# Editing a nanobody against a Spirochaetales acyl carrier protein

The target is an acyl carrier protein from Spirochaetales, a member of the family of small proteins that ferry growing fatty acid chains between enzymes.

Target sequence: MSNNEVFEKVKAIIADKLAVDEDSITRDSSFVNDLKADSMDILDLVSGFEEEFDITIPDDKGRAFETVGEAVDYLATLI

Starting nanobody: QVQLVESGGGLVQAGGSLRLSCAASGSTSGLMLMGWYRQAPGKQRELVAVINNGGDTRYADSVEGRSTISSDNAKNTVYLQLSSLKPEDTAVYYCNALVLDEDDDGLFYLYWGQGTQVTVSS

The two are predicted to dock like this:
């Protein structure tokens, strides 16, 4: 799956889980600052991504995220 | 950095109960939410229950009515009480935490524990 295909699916998930306009989402959108995600929203997004891409996010010492593009790039490495 | 330590897993008969504990230590000042996921062999990891720092809770449908999540904020610890356990509850249960960075607004971290095995026998 290409990075752009991942991005399109991620946008659809974000729009659904956060009730935001899909066309307003860019790779530079911050989950917290731009999309106004709260802690429960972030967990909904993580669950949505794992389900959509049939993946399990690896157990490590912590994974830092800020923007949609960062999440897309990371998810693309797992698929 | 945050470290998560799970305890309370084990072997239990169907219909039984277990209480899982997860203690967070380290840089916990930005802690927003803690919770539990589980992963059965050959399945994706799924949400079980979460609690945020405001006391809001959420449960997966599969455990609603059979589970209670609670927190002890003084100890940075969450508990998951599971009751009426079924063989399909058999899984590795992972604690997780969502932590906001103290300095970089908008930056957040997801931490995972090592997991604790819960096995429910018939």
């Amino acid at each position: 799956m290409s990075n752009n295909e991942v991005f399109e699916k991620v946008k659809a998930i974000i729009a659904d889980k956060l009730a935001v306009d899909e066309d307003s989402i860019t790779r530079d959108s911050s989950f917290v600052n731009d999309l106004k995600a709260d802690s429960m929203d972030i967990l909904d997004l993580v669950s949505g991504f794992e389900e959509e891409f049939d993946i399990t996010i690896p157990d490590d010492k912590g994974r830092a995220f800020e923007t949609v593009g960062e999440a897309v790039d990371y998810l693309a490495t797992l698929i | 950095q945050v470290q998560l330590v799970e305890s309370g897993g084990g072997l239990v008969q169907a219909g039984g109960s277990l209480r899982l504990s997860c203690a967070a230590s380290g840089s916990t000042s930005g802690l927003m939410l803690m919770g539990w996921y589980r992963q059965a062999p050959g399945k994706q990891r799924e949400l079980v229950a979460v609690i945020n720092n405001g006391g809001d809770t959420r449960y997966a449908d599969s455990v609603e009515g059979r589970s209670t999540i609670s927190s002890d904020n003084a100890k940075n610890t969450v508990y998951l009480q599971l009751s009426s356990l079924k063989p399909e509850d058999t899984a590795v249960y992972y604690c997780n935490a969502l932590v906001l960075d103290e300095d970089d607004d908008g930056l957040f971290y997801l931490y995972w524990g090592q997991g604790t095995q819960v096995t429910v026998s018939s």

The site takes in the target's helix from Ser39 to Glu50, the loop that follows through Glu66, and a short stretch around Phe31. The nanobody meets it with all three CDRs and part of its framework. Numbering is sequential along each chain and follows no antibody scheme.

Every structure and binding change here comes from computational prediction, with nothing measured. Each variant is built on and compared with the template, the best design so far. Edited residues always belong to the binder, and the residues they contact belong to the target.

## Thr57 to Pro and Leu98 to Phe

Thr57 in CDR2 grazes the target's Met40, while Leu98 in CDR3 rests on Ser39 and Ile42. These edits yield a binder predicted to grip about as firmly as the template, which stays in place. Both new residues keep the old partners, so the larger ring seems to find no additional surface.

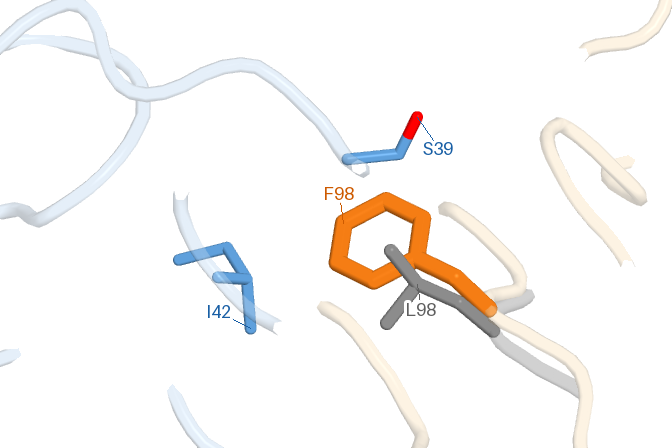
Leu98 to Phe beside target Ser39 and Ile42, with the old side chain gray, the new one orange and target residues blue. These views use one predicted model apiece and draw its polar contacts as dashes; the text follows the consensus of the predictions, so the two can differ.

## Phe108 to Lys

Phe108 in CDR3 sits against the target's Phe31, Ile42 and Phe65, and forms a backbone hydrogen bond with Phe65. The predicted consequence is greatly weakened binding, and the edit is dropped. The model cannot place this variant reliably, probably because a charged, flexible chain is a poor substitute for a ring among nonpolar neighbors.

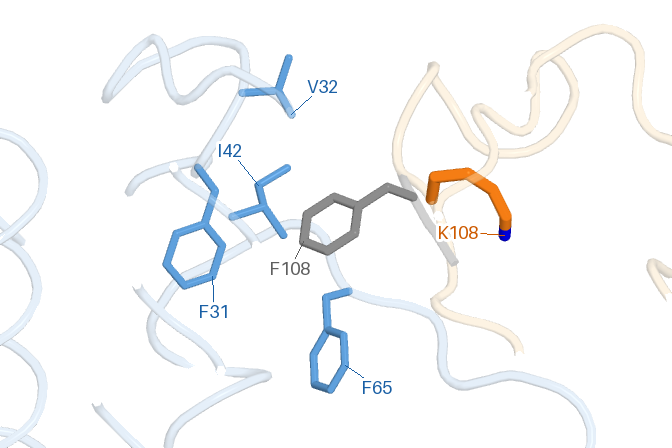
Phe108 to Lys, overlaid on the template's pose, with target Phe31, Val32, Ile42 and Phe65.

## Asn52 to Lys and Leu98 to Val

Asn52 in CDR2 lies against the target's Met40, and Leu98 against Ser39 and Ile42. The pair seems to leave predicted complex formation essentially unaffected, so the template stands. Lys52 keeps Met40 and adds a salt bridge to Asp38, while Val98 trades Ile42 for Leu43. Either both changes matter little or they cancel.

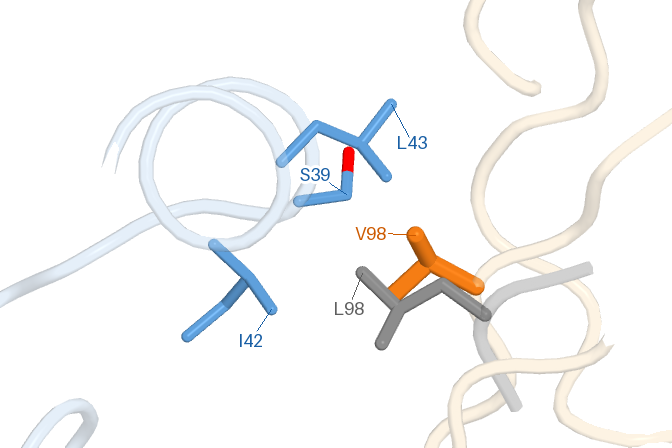
Leu98 to Val with target Ser39, Ile42 and Leu43.

## Leu98 to Ile

This edit rearranges the branching of the side chain that touches the target's Ser39 and Ile42. Swapped in, it boosts predicted binding, and the variant becomes the template. Ile98 contacts both Ile42 and Leu43, whereas Leu, Phe and Val each reach only one of them. Spanning these two nonpolar helix residues is the likely advantage.

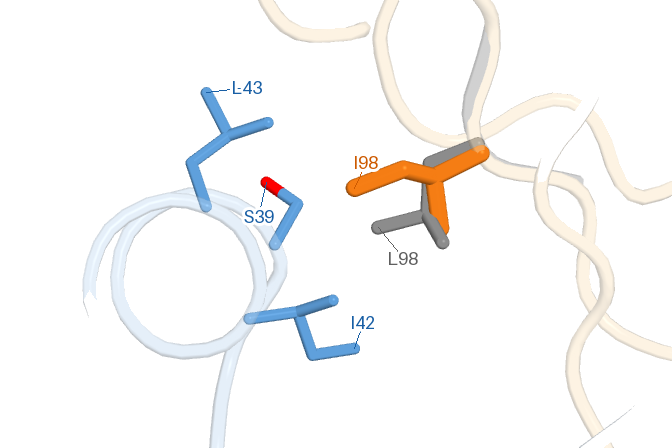
Leu98 to Ile with target Ser39, Ile42 and Leu43.

## Arg58 to Ile and Tyr109 to Phe

Arg58 in CDR2 leans on the target's Met40 and forms a salt bridge with Asp44. Tyr109 in CDR3 covers Gly62 and Ala64. The resulting binder is predicted to grip far less firmly and is set aside. Ile58 retains Met40 but cannot pair with Asp44, and Phe109 loses Gly62. The missing salt bridge is a plausible cause, though either edit could contribute.

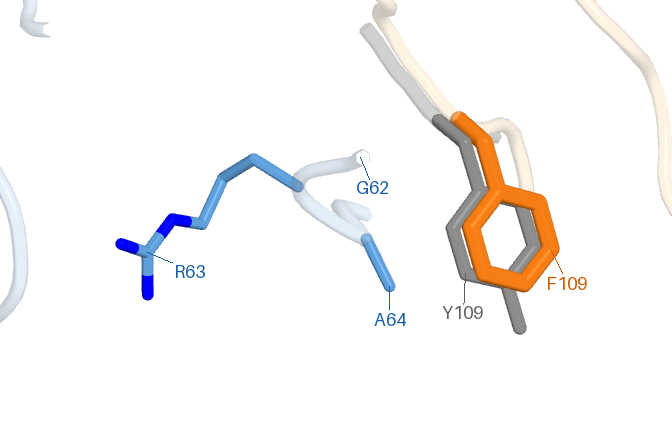
Tyr109 to Phe with target Gly62, Arg63 and Ala64.

## Leu33 to Thr and Asp105 to Tyr

Leu33 in CDR1 touches the target's Ser39, Met40 and Leu43, while Asp105 in CDR3 only brushes Val32 and Asn33. Predicted binding is roughly preserved, and the template is unchanged. Thr33 keeps all three partners and adds a hydrogen bond to Ser39, which may offset its smaller nonpolar surface. Tyr105 hardly engages the target.

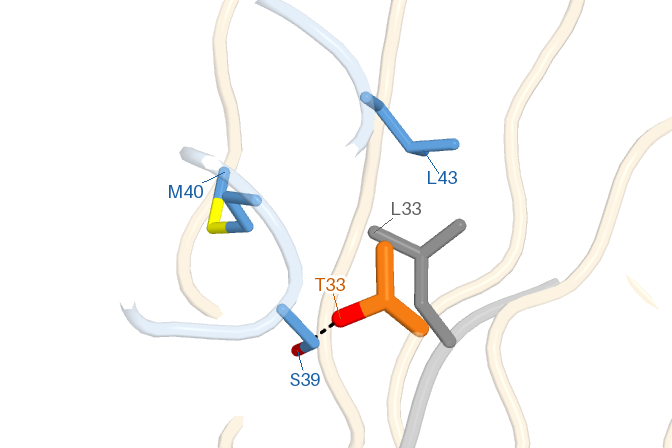
Leu33 to Thr with target Ser39, Met40 and Leu43.

## Ile98 to Arg and Asp105 to Asn

Ile98 spans the target's Ile42 and Leu43, and Asp105 skims Val32 and Asn33. Together the edits seem to strongly disfavor complex formation in the model, and neither is kept. No reliable pose emerges. I suspect the arginine, which brings charge to a nonpolar patch, but the pairing prevents a firm assignment.

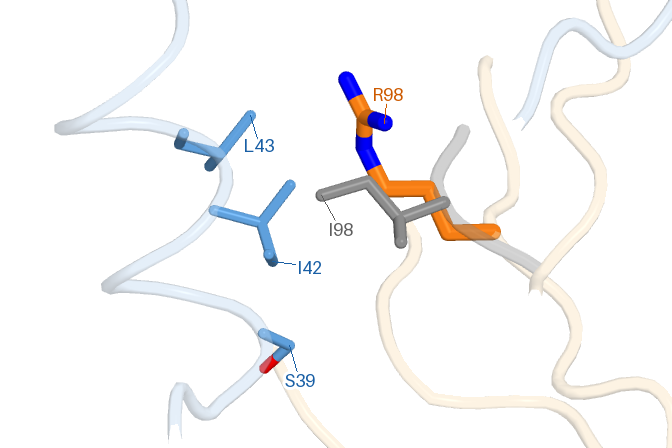
Ile98 to Arg with target Ser39, Ile42 and Leu43.

## Met32 to Gln and Leu107 to Arg

Met32 in CDR1 rests on the target's Ser39, and Leu107 in CDR3 on Ala64 and Phe65. The changes raise predicted binding, and both enter the template. Gln32 keeps only a faint contact with Ser39, while Arg107 lies against Ala64 and Glu66. A positive charge may suit that acidic neighbor, although no salt bridge appears and neither edit is tested alone.

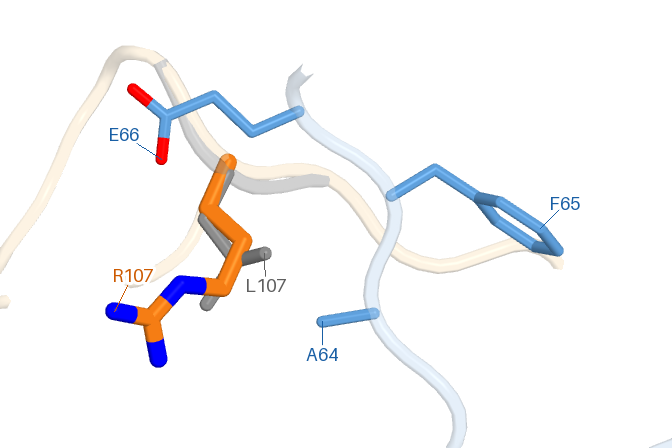
Leu107 to Arg with target Ala64, Phe65 and Glu66.

## Leu33 to Pro and Asp105 to Arg

Leu33 contacts the target's Ser39, Met40 and Leu43, and Asp105 is still peripheral, near Val32 and Asn33. This variant is expected to grip less firmly than the template and is discarded. Pro33 loses Leu43 and may also constrain the CDR1 backbone. Arg105 merely grazes Val32, making proline the likelier cause.

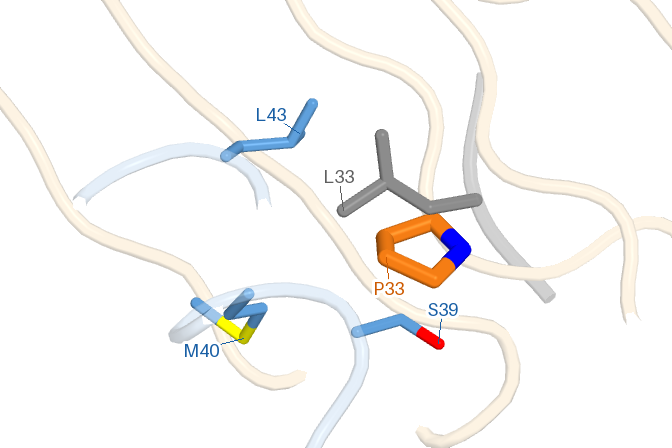
Leu33 to Pro with target Ser39, Met40 and Leu43.

## Asp104 to Asn

Asp104 in CDR3 sits near the target's Glu66, bringing two negative charges together. The computed consequence of neutralizing it is essentially preserved binding, so the template keeps Asp. Asn104 makes no lasting contact, suggesting that the repulsion costs little at this edge of the interface.

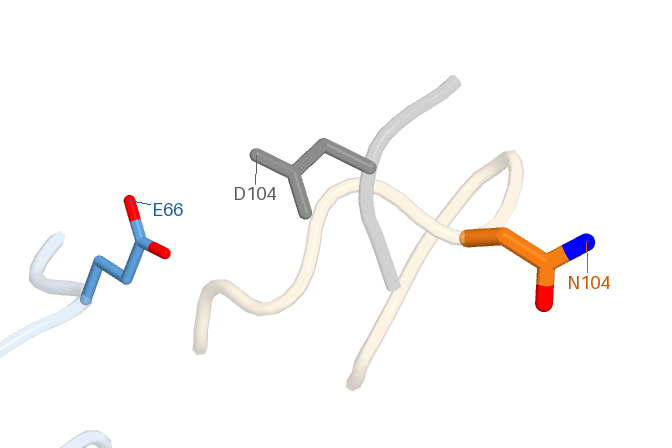
Asp104 to Asn with target Glu66.

## Gly106 to Asp

Gly106 in CDR3 lightly touches the target's Ser30, Val32, Asn33, Phe65 and Glu66. Aspartate here seems to disfavor the predicted complex and is not retained. It does gain a hydrogen bond and packing with Asn33, but placing another negative charge near Glu66 may outweigh both.

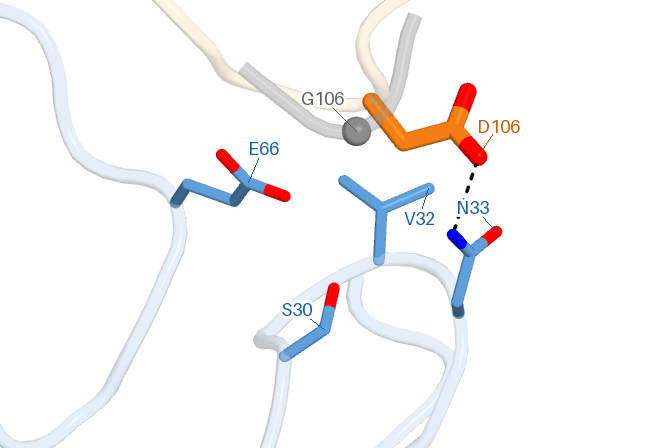
Gly106 to Asp with target Ser30, Val32, Asn33 and Glu66.

## Arg107 to Lys and Leu110 to Ile

Arg107 lies on the target's Ala64 and Glu66, while Leu110 in CDR3 scarcely reaches Ile42 and Val46. Swapping in both improves predicted binding and gives a new template. Lys107 keeps the same charge and partners, and Ile110 now sits properly against Ile42. That closer fit is the visible difference, though the gain belongs to the pair.

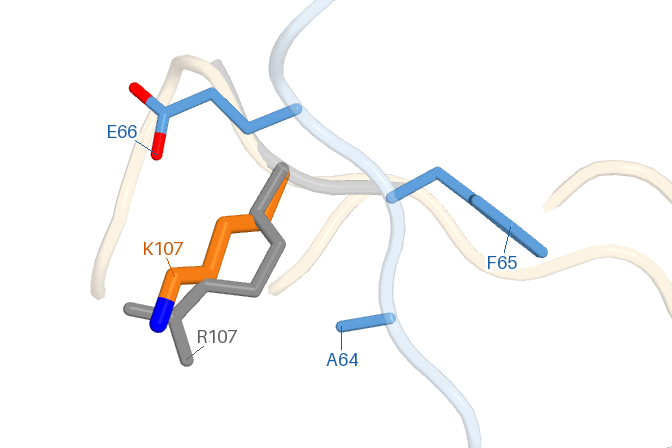
Arg107 to Lys with target Ala64, Phe65 and Glu66.

## Thr57 to Ala and Tyr109 to Asn

Thr57 grazes the target's Met40, and Tyr109 now stretches across Gly62, Arg63 and Ala64. The edits yield a binder with a much weaker predicted grip, and both are dropped. Ala57 has no stable contact. Asn109 hydrogen-bonds to the Ala64 backbone but gives up Gly62 and Arg63. Since Thr57 touches so little, lost coverage of the loop is the likelier explanation.

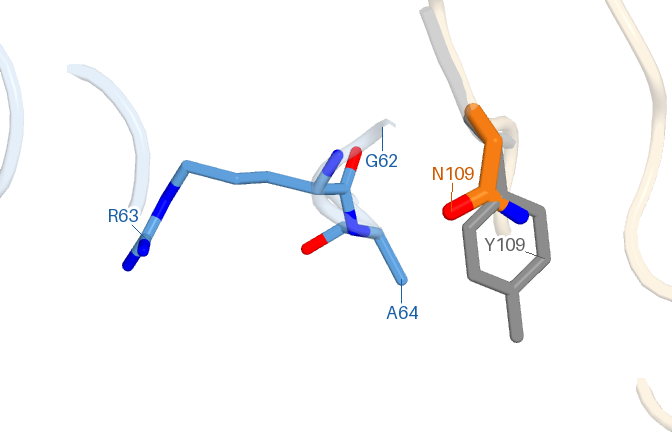
Tyr109 to Asn with target Gly62, Arg63 and Ala64.

## Gly106 to Glu and Phe108 to Leu

Gly106 hovers near the target's Asn33 and Glu66, and Phe108 sits among Phe31, Ile42 and Phe65. Predicted binding is sharply weakened, so the template stands. Glu106 hydrogen-bonds to Asn33 but brings its charge close to Glu66. Leu108 touches Val32 and Ile42, losing both phenylalanines and the backbone bond to Phe65. Both edits probably hurt, given the earlier single edits at these positions.

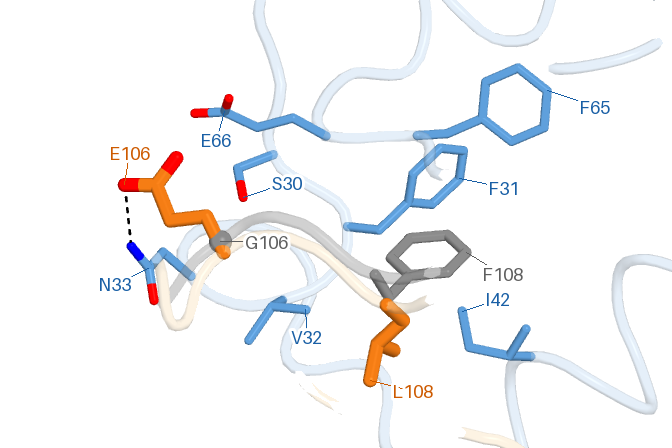
Gly106 to Glu and Phe108 to Leu with target Phe31, Asn33, Ile42, Phe65 and Glu66.

## Ile110 to Gln

Ile110 is seated against the target's Ile42. In the model, glutamine here strongly disfavors complex formation, and it is not kept. Gln110 makes only glancing contacts, including Leu43, Val46 and Arg63, and the binder's Ile98 also loses Ile42. A polar amide seems to disrupt the nonpolar cluster around that residue.

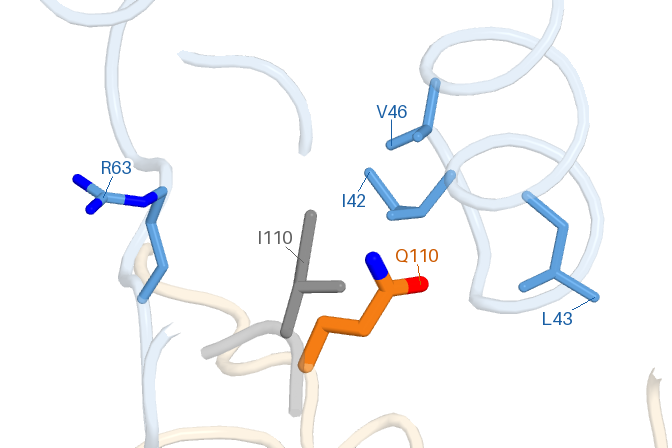
Ile110 to Gln with target Ile42, Leu43, Val46 and Arg63.

## Asp104 to Asn with Lys107 and Ile110 in place

Asp104 still sits near the like charge of the target's Glu66. Swapped into the current template, asparagine does not appreciably alter predicted binding, and Asp stays. Asn104 again finds no steady partner, which supports a minor role for this charge.

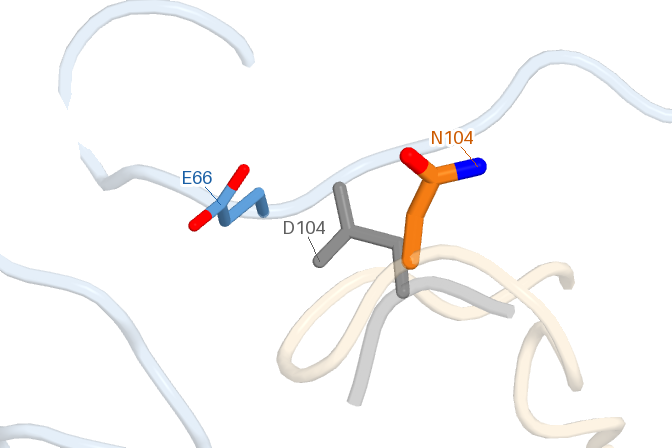
Asp104 to Asn beside target Glu66.

## Val50 to Asp and Gly106 to Ser

Val50 in CDR2 rests on the target's Met40 and Leu43, while Gly106 skims the surface around Asn33 and Glu66. The pair yields a binder predicted to grip more firmly, and it becomes the template. Ser106 sits against Glu66 and hydrogen-bonds to it, plausibly because a small neutral donor suits a place where acids do not. Asp50 nearly loses touch with both old partners, so the contacts show no benefit from it. The two effects are not separated.

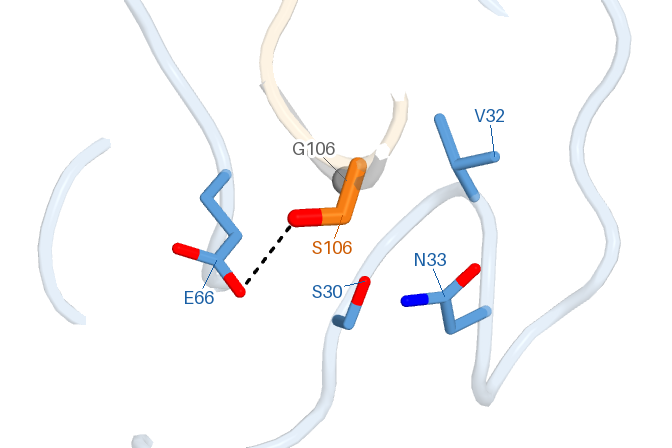
Gly106 to Ser with target Ser30, Val32, Asn33 and Glu66.

## Leu33 to Arg and Asp50 to His

Leu33 covers the target's Ser39, Met40 and Leu43, and Asp50 just brushes the last two. The predicted consequence is much weaker binding, and neither edit is carried forward. Arg33 keeps all three partners and hydrogen-bonds to Ser39, His50 settles on Met40 and Leu43, and the binder's Asn52 loses Met40. These contacts do not explain so large a drop, though crowding or partly buried charge could.

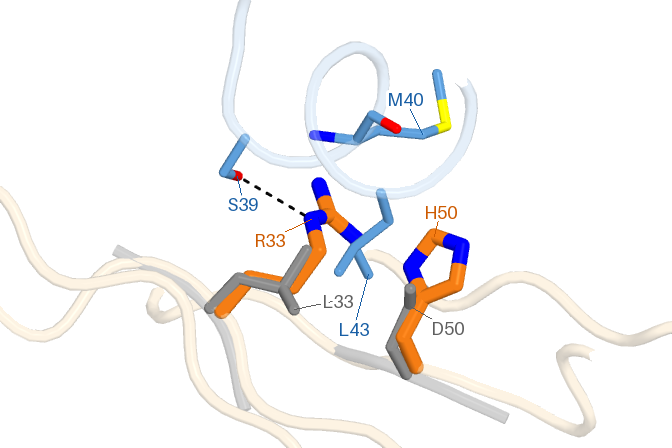
Leu33 to Arg and Asp50 to His with target Ser39, Met40 and Leu43.

## The final design

The best design carries Met32 to Gln, Val50 to Asp, Leu98 to Ile, Gly106 to Ser, Leu107 to Lys (by way of Arg) and Leu110 to Ile. It is predicted to bind far better than the starting nanobody, and its interface is modelled with confidence.

Final sequence: QVQLVESGGGLVQAGGSLRLSCAASGSTSGLQLMGWYRQAPGKQRELVADINNGGDTRYADSVEGRSTISSDNAKNTVYLQLSSLKPEDTAVYYCNAIVLDEDDDSKFYIYWGQGTQVTVSS

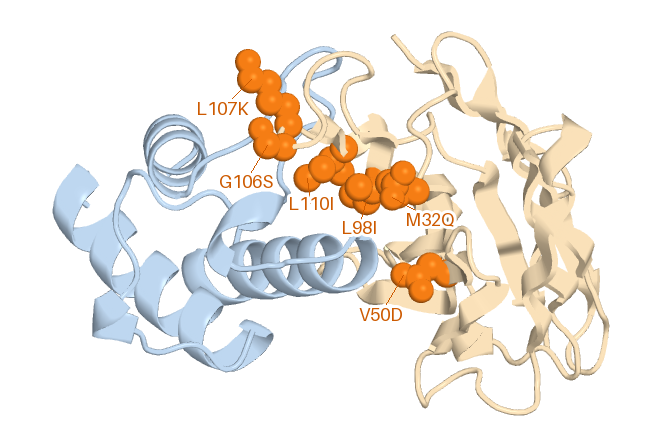
The final complex, with the target pale blue, the binder pale orange and side chains that differ from the start as orange spheres.

## What this target wants

The predictions favor a nonpolar core built around the target's Ile42. In the binder, that means Phe108 reaching Phe31 and Phe65, Ile98 spanning Ile42 and Leu43, and Ile110 closing on Ile42. Every variant with a charged or polar residue at one of these positions fares much worse.

Around that core, the favored designs keep Tyr109 across the target's loop from Gly62 to Ala64, Arg58 paired with Asp44, and Leu33 on the helix, where Thr also seems tolerated. Near the target's Glu66, they have a small hydrogen-bond donor at binder position 106 and a positive side chain at 107. All of these preferences rest on paired edits and are less certain. The binder's framework also contributes in the final model, with Tyr37 bonding to the target's Ser47, Gln44 to Asp54 and Arg45 to Glu50, and Trp112 resting on Asp59.

The predictions argue against an acid at binder position 106 and, more tentatively, against Pro or Arg at 33. Neutralizing Asp104 offers little. An added hydrogen bond or salt bridge is no guarantee of better predicted binding, particularly when nonpolar packing is lost along with it.